# Antibody substitutions against a Pseudomonas DUF3077 protein

Target, a DUF3077 domain-containing protein from Pseudomonas: MPLAPLDEQLRTTLHDASLNNQVACITLVSAAQKIDDEELCEALFRTVAILRSDAERLAALAREASRGRIRRKP

Starting antibody Fv: VH: EVQLVESGGSVVQPGRALRLSCAASGITFDDLAEYWVRQAPGKGLEWLGYIKVSTGSTYYADSVKGRFTISRDNSKNTLYLQMNSLRIEDTAVYYCAKKELDSSEVYNWMEVWGQGTTVTVSS VL: QSVLTQPRSVSGSPGQSVTISCTGTSSDIGRYGLVSWYQQHPGKAPKFMIYDVNRRPSGVPDRFSGSKSGNTASLIISGLQAEDEADYYCSSLASPHTLVFGGGTQLTVL

Backbone model:
Amino acid sequence: MPLAPLDEQLRTTLHDASLNNQVACITLVSAAQKIDDEELCEALFRTVAILRSDAERLAALAREASRGRIRRKP
Amino acid sequence: EVQLVESGGSVVQPGRALRLSCAASGITFDDLAEYWVRQAPGKGLEWLGYIKVSTGSTYYADSVKGRFTISRDNSKNTLYLQMNSLRIEDTAVYYCAKKELDSSEVYNWMEVWGQGTTVTVSS
Amino acid sequence: QSVLTQPRSVSGSPGQSVTISCTGTSSDIGRYGLVSWYQQHPGKAPKFMIYDVNRRPSGVPDRFSGSKSGNTASLIISGLQAEDEADYYCSSLASPHTLVFGGGTQLTVL
Repeated sequence: MPLAPLDEQLRTTLHDASLNNQVACITLVSAAQKIDDEELCEALFRTVAILRSDAERLAALAREASRGRIRRKP
Repeated sequence: EVQLVESGGSVVQPGRALRLSCAASGITFDDLAEYWVRQAPGKGLEWLGYIKVSTGSTYYADSVKGRFTISRDNSKNTLYLQMNSLRIEDTAVYYCAKKELDSSEVYNWMEVWGQGTTVTVSS
Repeated sequence: QSVLTQPRSVSGSPGQSVTISCTGTSSDIGRYGLVSWYQQHPGKAPKFMIYDVNRRPSGVPDRFSGSKSGNTASLIISGLQAEDEADYYCSSLASPHTLVFGGGTQLTVL
């Protein structure tokens, strides 16, 4: 069953935010591979772990929205 | 497609030195990591260390730090493992590995593996 | 030296699902959250199977999947086939510049 326009907007917003976090992780890992500063590499890898966790939670919410379990009021 | 071939494995006495080589063929990229891993007979995989090709810096597992040296010849696209003061416990199959596949999404750096070269340290 | 803990062996029948665990600490898996898995058949080099907890390289069947919770990562193999009989190793960052393997798990397909 197709979603109402506001519910589809919610789904795509959550999905896009999840993807943006994943794209950011690619850049951060690439940076960590090119430097030797241990504290900066540590910070980069810890940031990646946070962003991946958020991306997973956002993707789960997008799936809930696509199933109609989360709705927006006009 | 990248292929890795190790060489230089032999039978040596304790206390001796040995240099292993890992030649890469195919299209490769300068800023990828290159690794050494070993596996003693009947045992699991042991990560030994790597070189960051972009910076030239090397990093080692505690078990081999100070005895093993990793280096690279960029003109030959060849990775080396210099093993000094060899011990019986260094007996293993030695693998090289690298991040060489065209994927910026790979965080793990051991994407492509060679088939290994055998080092036996015995008196 | 830090070693990730894996069960020594796991078994299953063709068509079943099995799970291989890989338990580290808050200083490795729990800190960085990046885990990879490797398959090794006897006499062969390891094969790259799973990266970044749950992603598959090209050419790896989708019946291989992964997950992580806290300090523990899992490799899940559904629809077991005889060719899946092999040793499986997990790996994680142990520090920003070092990696560590798990002790390995022998999978037997009965």

Antibody residues carry the prefix H: (heavy) or L: (light), and target residues have none. Numbering is sequential along each chain. All structures and binding effects here come from computation, not experiment.

The site is mostly helical, with a loop at Ile35 and Asp36. In the starting design, CDR-H2 hydrogen-bonds to this loop, and CDR-H3 lies against Val29, Gln33 and Phe45. The light chain also covers Phe45 and meets the acidic Glu38 and Glu42.

Each mutant is made from the best design so far and compared with it. Substitutions carry forward only where stated.

## H:S57Y/H:Y59F

H:Ser57 and H:Tyr59, in CDR-H2, both hydrogen-bond to Asp36. Computed binding goes down sharply, and no reliable pose emerges. Phenylalanine lacks the donor hydroxyl and tyrosine is much bulkier than serine, so either change could be responsible.

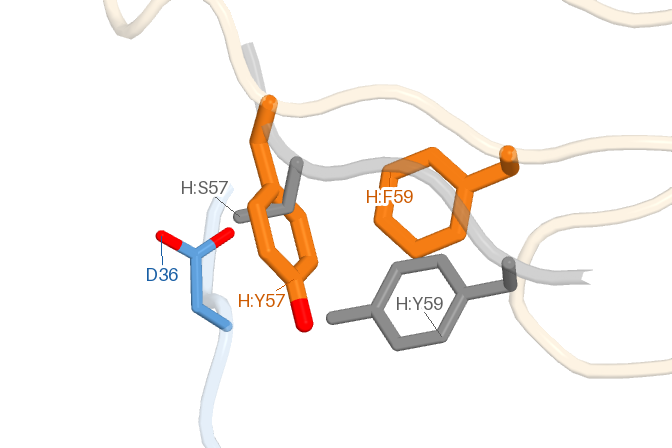
H:S57Y/H:Y59F beside Asp36, with old side chains gray, new ones orange and target residues blue. These views use one predicted model apiece and draw its polar contacts as dashes; the text follows the consensus of the predictions, so the two can differ.

## L:Y32L/L:P96K

L:Tyr32 in CDR-L1 hydrogen-bonds to Glu42 and rests on Phe45, while L:Pro96 in CDR-L3 sits against Glu38, Cys41 and Glu42. The pair is predicted to be severely damaging, and the antibody cannot be placed with confidence. Leucine cannot keep the hydrogen bond, and lysine may loosen a loop that proline holds rigid.

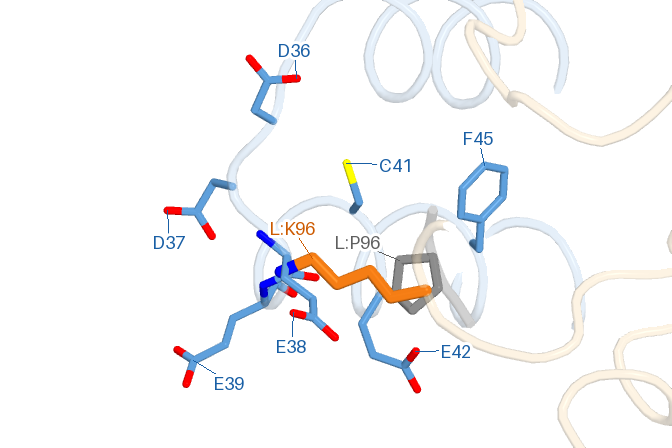
L:P96K laid onto the earlier pose, near Glu38, Cys41 and Glu42.

## H:S57N

Asparagine replaces the serine that hydrogen-bonds to Asp36. This is expected to reduce affinity greatly, leaving the binding mode uncertain. Asparagine can also donate hydrogen bonds, so serine's size or geometry probably matters.

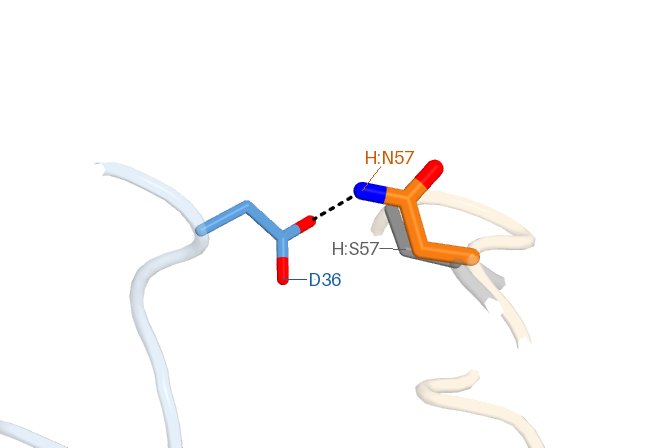
H:S57N beside Asp36.

## H:K52T/L:H97R

H:Lys52 in CDR-H2 hydrogen-bonds to the backbone of Ala32 and Ile35 and lies along Gln33. L:His97 in CDR-L3 bonds to the Asp36 backbone and contacts Glu38. Computed binding falls steeply, without a dependable pose. Threonine is probably too short to replace lysine, and arginine may not fit the histidine's space, but their effects cannot be separated.

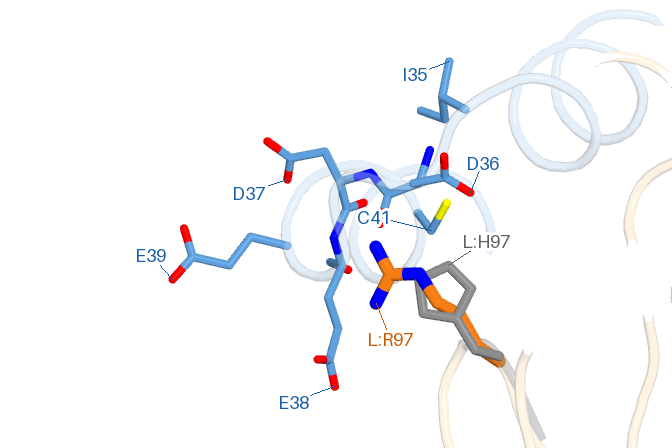
L:H97R laid onto the earlier pose, near Asp36 and Glu38.

## L:N54T/L:P96H

L:Asn54 in CDR-L2 only grazes Arg52, whereas L:Pro96 nestles against Glu38, Cys41 and Glu42. A large loss of affinity is predicted, and the complex has no well-defined model. The more closely packed proline is the likelier cause, though it is not isolated here.

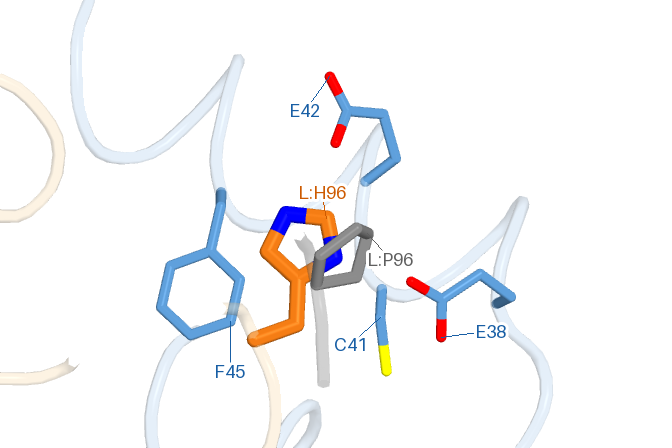
L:P96H with Glu38, Cys41, Glu42 and Phe45.

## H:S57D

The serine bonded to Asp36 becomes aspartate. The substitution is predicted to be highly damaging, and no convincing arrangement is found. A carboxylate would remove the donor and probably repel Asp36.

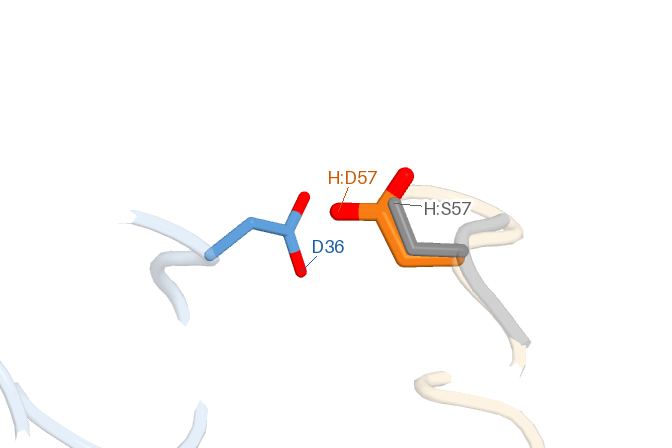
H:S57D laid onto the earlier pose, beside Asp36.

## H:K99F/H:W109F

In CDR-H3, H:Lys99 contacts Gln33, and H:Trp109 lies on Gln33 and Phase-neighboring Phe45. The pair is expected to enhance affinity and becomes the best design so far. H:Phe109 settles on Ile26 and Val29, while H:Phe99 brushes Val29 and Gln33. Nonpolar rings plausibly suit this aliphatic patch, although the gain cannot yet be assigned to either one.

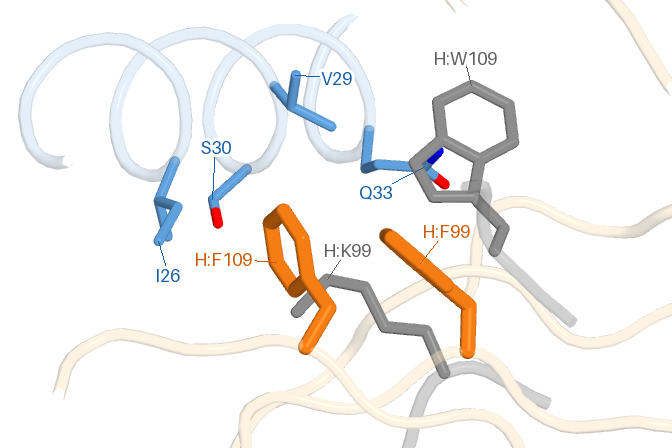
H:K99F/H:W109F near Ile26, Val29, Ser30 and Gln33, with the old binder laid onto the new pose.

## H:Y59R

H:Tyr59 hydrogen-bonds to Asp36. With arginine in its place, computed binding goes down. H:Arg59 forms a salt bridge with Glu38, but the Asp36 bond is gone. L:His97 also loses its hold on Asp36, and L:Pro96 its contact with Glu38. The new ion pair apparently cannot compensate.

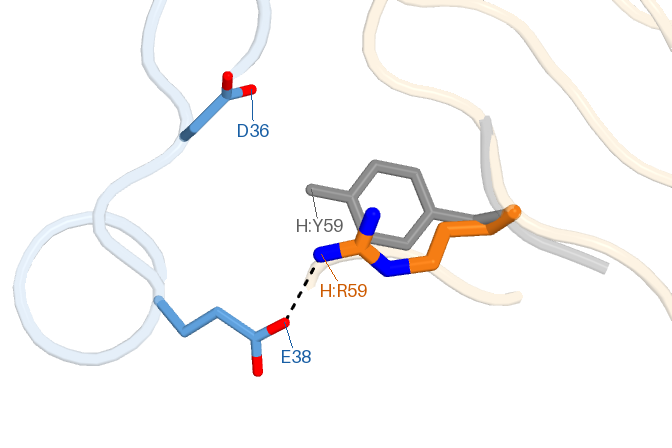
H:Y59R with Asp36 and Glu38.

## H:K52E

H:Lys52 bonds to the backbone of Ala32 and Ile35. Reversing its charge is expected to reduce affinity drastically, and the pose becomes unreliable. Glutamate cannot donate to backbone carbonyls and may be repelled by nearby Asp36.

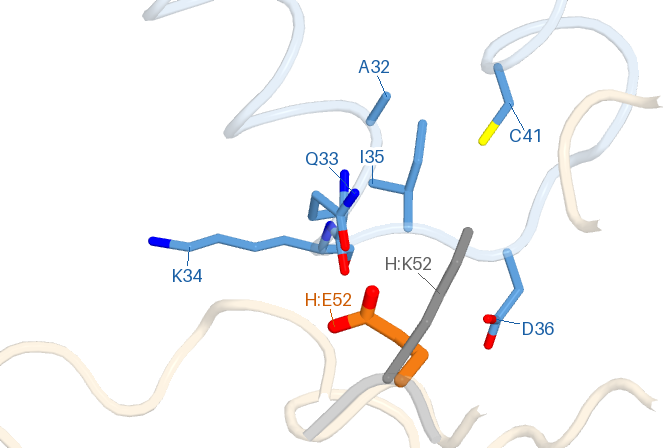
H:K52E laid onto the earlier pose, near Ala32, Gln33, Ile35 and Asp36.

## H:E34D

H:Glu34 in CDR-H1 has no persistent contact with the target. Shortening it is predicted to be advantageous, and this mutant becomes the best design so far. H:Asp34 makes no lasting contact either. Elsewhere, H:Tyr107 leaves Val23, and L:Asp52 loses its packing and salt bridge with Arg52. These contacts do not explain the gain, which may be indirect.

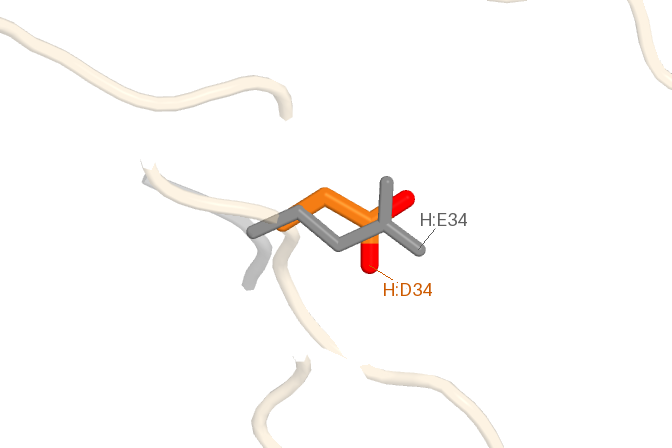
H:E34D, with no target residue close enough to be drawn.

## L:P96R

L:Pro96 now touches Phe45 as well as Glu38, Cys41 and Glu42. Arginine here sends computed binding far down, with no trustworthy pose. Lysine and histidine also appeared in heavily penalized mutants, which suggests that proline's compact, rigid shape matters more than pairing with the nearby acids.

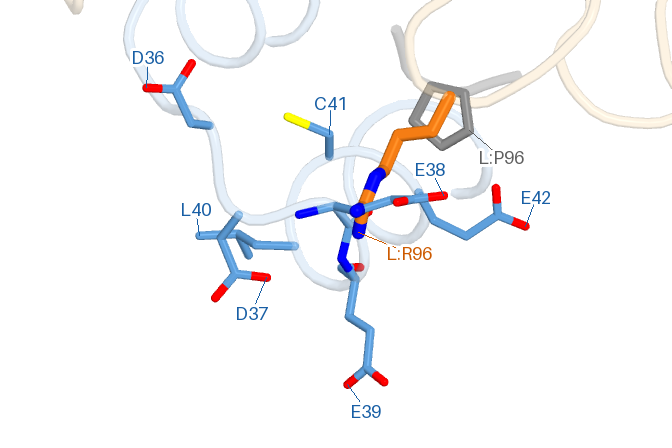
L:P96R laid onto the earlier pose, near Glu38, Cys41 and Glu42.

## H:F109W

H:Phe109 lies on Ile26 and Val29. Restoring tryptophan is expected to reduce affinity. The indole touches the same residues, so the smaller ring may simply fit better. This supports a contribution from H:W109F to the earlier gain, while that of H:K99F remains open.

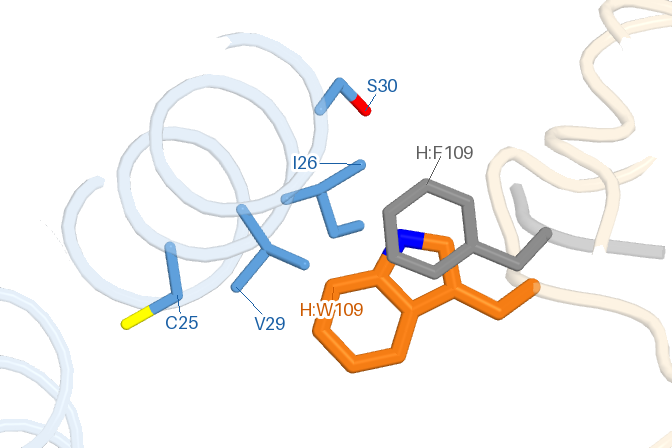
H:F109W with Cys25, Ile26, Val29 and Ser30.

## H:S57N/L:G33M

H:Ser57 bonds to Asp36, and L:Gly33 in CDR-L1 just reaches Arg52. Together the substitutions are predicted to be damaging. Here H:Asn57 does hydrogen-bond to Asp36, and L:Met33 contacts Ala49. However, H:Thr55 loses Lys34, L:Leu34 loses Val48 and L:Pro96 loses Cys41, so the added bulk may shift the antibody. The background differs from that of the earlier H:S57N mutant, so methionine cannot be credited with the milder loss.

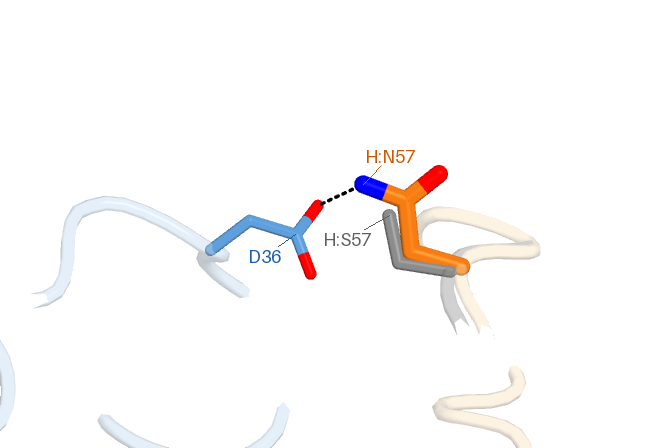
H:S57N beside Asp36.

## H:A33Q/H:F99Q

H:Ala33 in CDR-H1 skims Gln33, and H:Phe99 rests on Val29. Computed binding drops substantially. H:Gln33 still only skims the target, while H:Gln99 trades the Val29 contact for a hydrogen bond to Gln33.

H:Asp30 loses its salt bridge to Lys34, and H:Leu32 moves from Ser30 and Gln33 to Lys34. H:Ser54 gains a bond to the Lys34 backbone, and H:Val106 reaches Ile26. The lost packing and salt bridge probably outweigh these additions, but neither substitution is isolated.

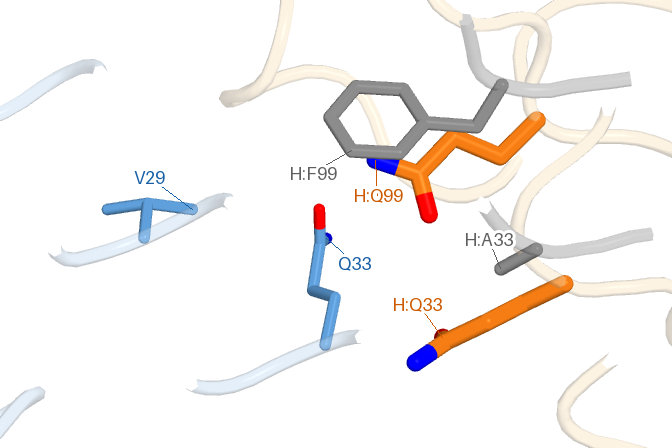
H:A33Q/H:F99Q with Val29 and Gln33.

## L:L34V

L:Leu34 in CDR-L1 contacts Val29, Phe45 and Val48. Valine is predicted to be tolerated, with no clear gain, so leucine stays. L:Val34 keeps only Phe45, while H:Thr55 loses Lys34 and L:Pro96 loses Phe45. Covering Phe45 may be this position's main job.

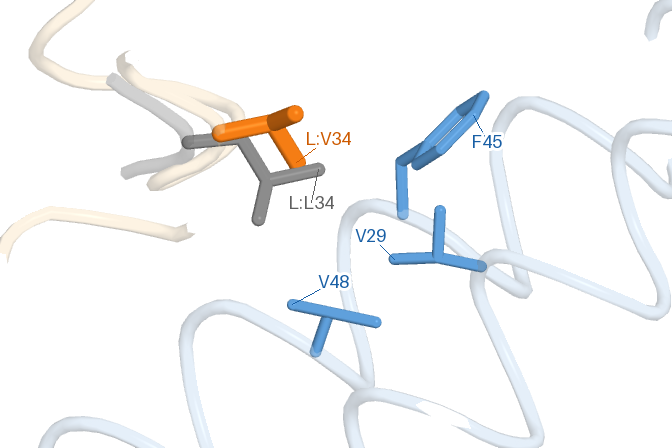
L:L34V with Val29, Phe45 and Val48.

## L:L34I

The same leucine, between Val29, Phe45 and Val48, becomes isoleucine. Computed binding is essentially unchanged, and leucine is again retained. L:Ile34 touches Phe45 and Val48, consistent with a patch that accepts several aliphatic shapes.

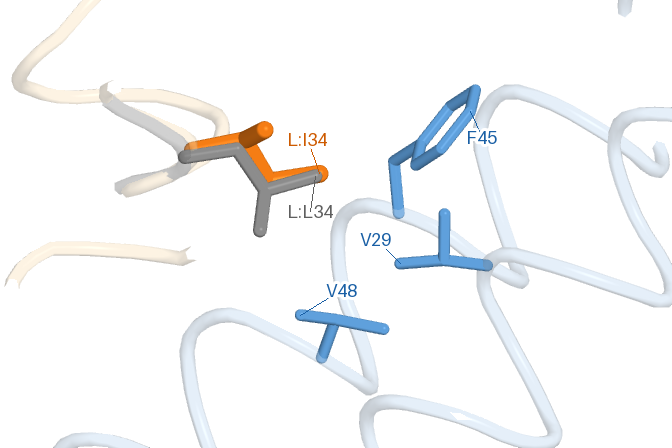
L:L34I with Val29, Phe45 and Val48.

## H:L32W/H:Y59L

H:Leu32 in CDR-H1 lies against Ser30 and Gln33, and H:Tyr59 bonds to Asp36. The pair is expected to reduce affinity severely, and its placement is unresolved. Tryptophan may crowd the helix, and leucine cannot supply the hydrogen bond. Either could account for the loss.

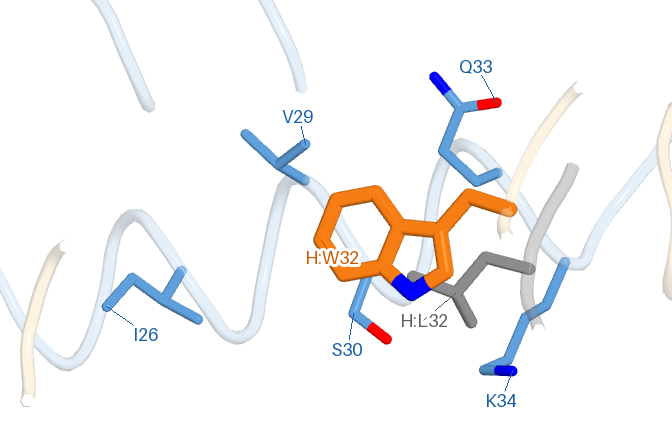
H:L32W near Ser30, Gln33 and Lys34.

## H:Y107F/L:V53D

H:Tyr107 in CDR-H3 contacts Ile26, and L:Val53 in CDR-L2 lies against Arg52. This mutant is predicted to be very damaging. H:Phe107 only brushes Thr27, L:Asp53 forms no stable contact despite its complementary charge to Arg52, and L:Pro96 loses Phe45. Lost packing is a plausible cause, though the share of each substitution is unknown.

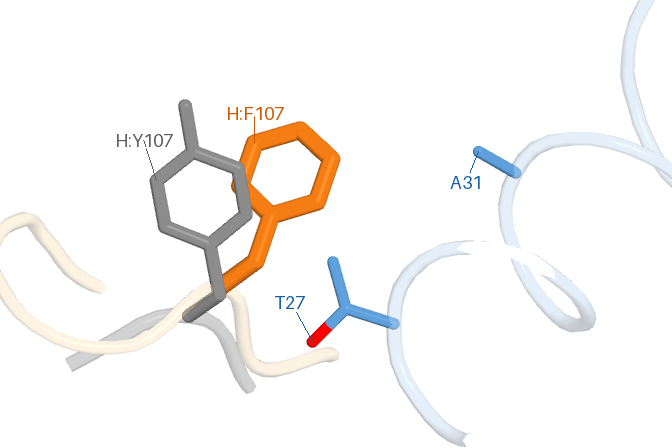
H:Y107F near Thr27 and Ala31, with the old binder laid onto the new pose.

## The final design

The best design overall carries H:E34D/H:K99F/H:W109F: VH: EVQLVESGGSVVQPGRALRLSCAASGITFDDLADYWVRQAPGKGLEWLGYIKVSTGSTYYADSVKGRFTISRDNSKNTLYLQMNSLRIEDTAVYYCAKFELDSSEVYNFMEVWGQGTTVTVSS VL: QSVLTQPRSVSGSPGQSVTISCTGTSSDIGRYGLVSWYQQHPGKAPKFMIYDVNRRPSGVPDRFSGSKSGNTASLIISGLQAEDEADYYCSSLASPHTLVFGGGTQLTVL

Its predicted binding is far better than that of the starting design, and its modelled interface is moderately confident.

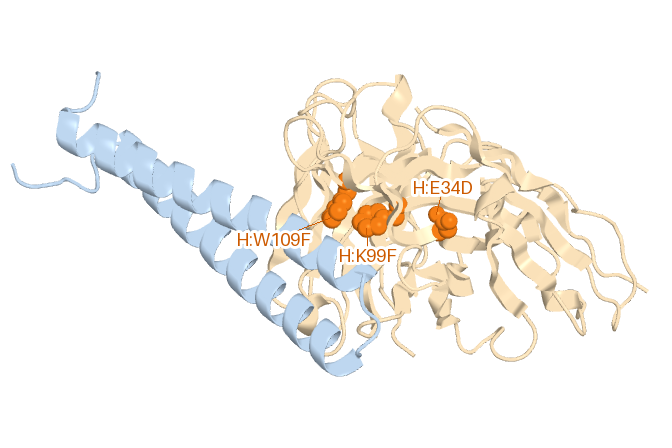
The final complex, with the target pale blue, the binder pale orange and side chains that differ from the start as orange spheres.

## What this target wants from a binder

Around the Ile35–Asp36 loop, the predictions favor precisely placed hydrogen-bond donors. H:Lys52 reaches the backbone, H:Thr55, H:Ser57 and H:Tyr59 offer hydroxyls to Asp36, and L:His97 bonds to its backbone. Acidic residues at H:52 or H:57, and larger ones at H:57, are disfavored.

On Ile26 and Val29, the predictions favor nonpolar packing, with phenylalanine preferred to tryptophan at H:109 and supported by H:Phe99 and H:Tyr107. Around Phe45, they favor keeping the compact L:Pro96 and an aliphatic residue at L:34, where leucine, isoleucine and valine perform alike. L:Tyr32 adds packing and a hydrogen bond to Glu42, though it is never changed alone. Away from direct contact, aspartate is favored over glutamate at H:34.

The main thing to avoid is giving up a fitted contact for a complementary charge. Although the target presents several acids, arginine at either H:59 or L:96 lowers computed binding.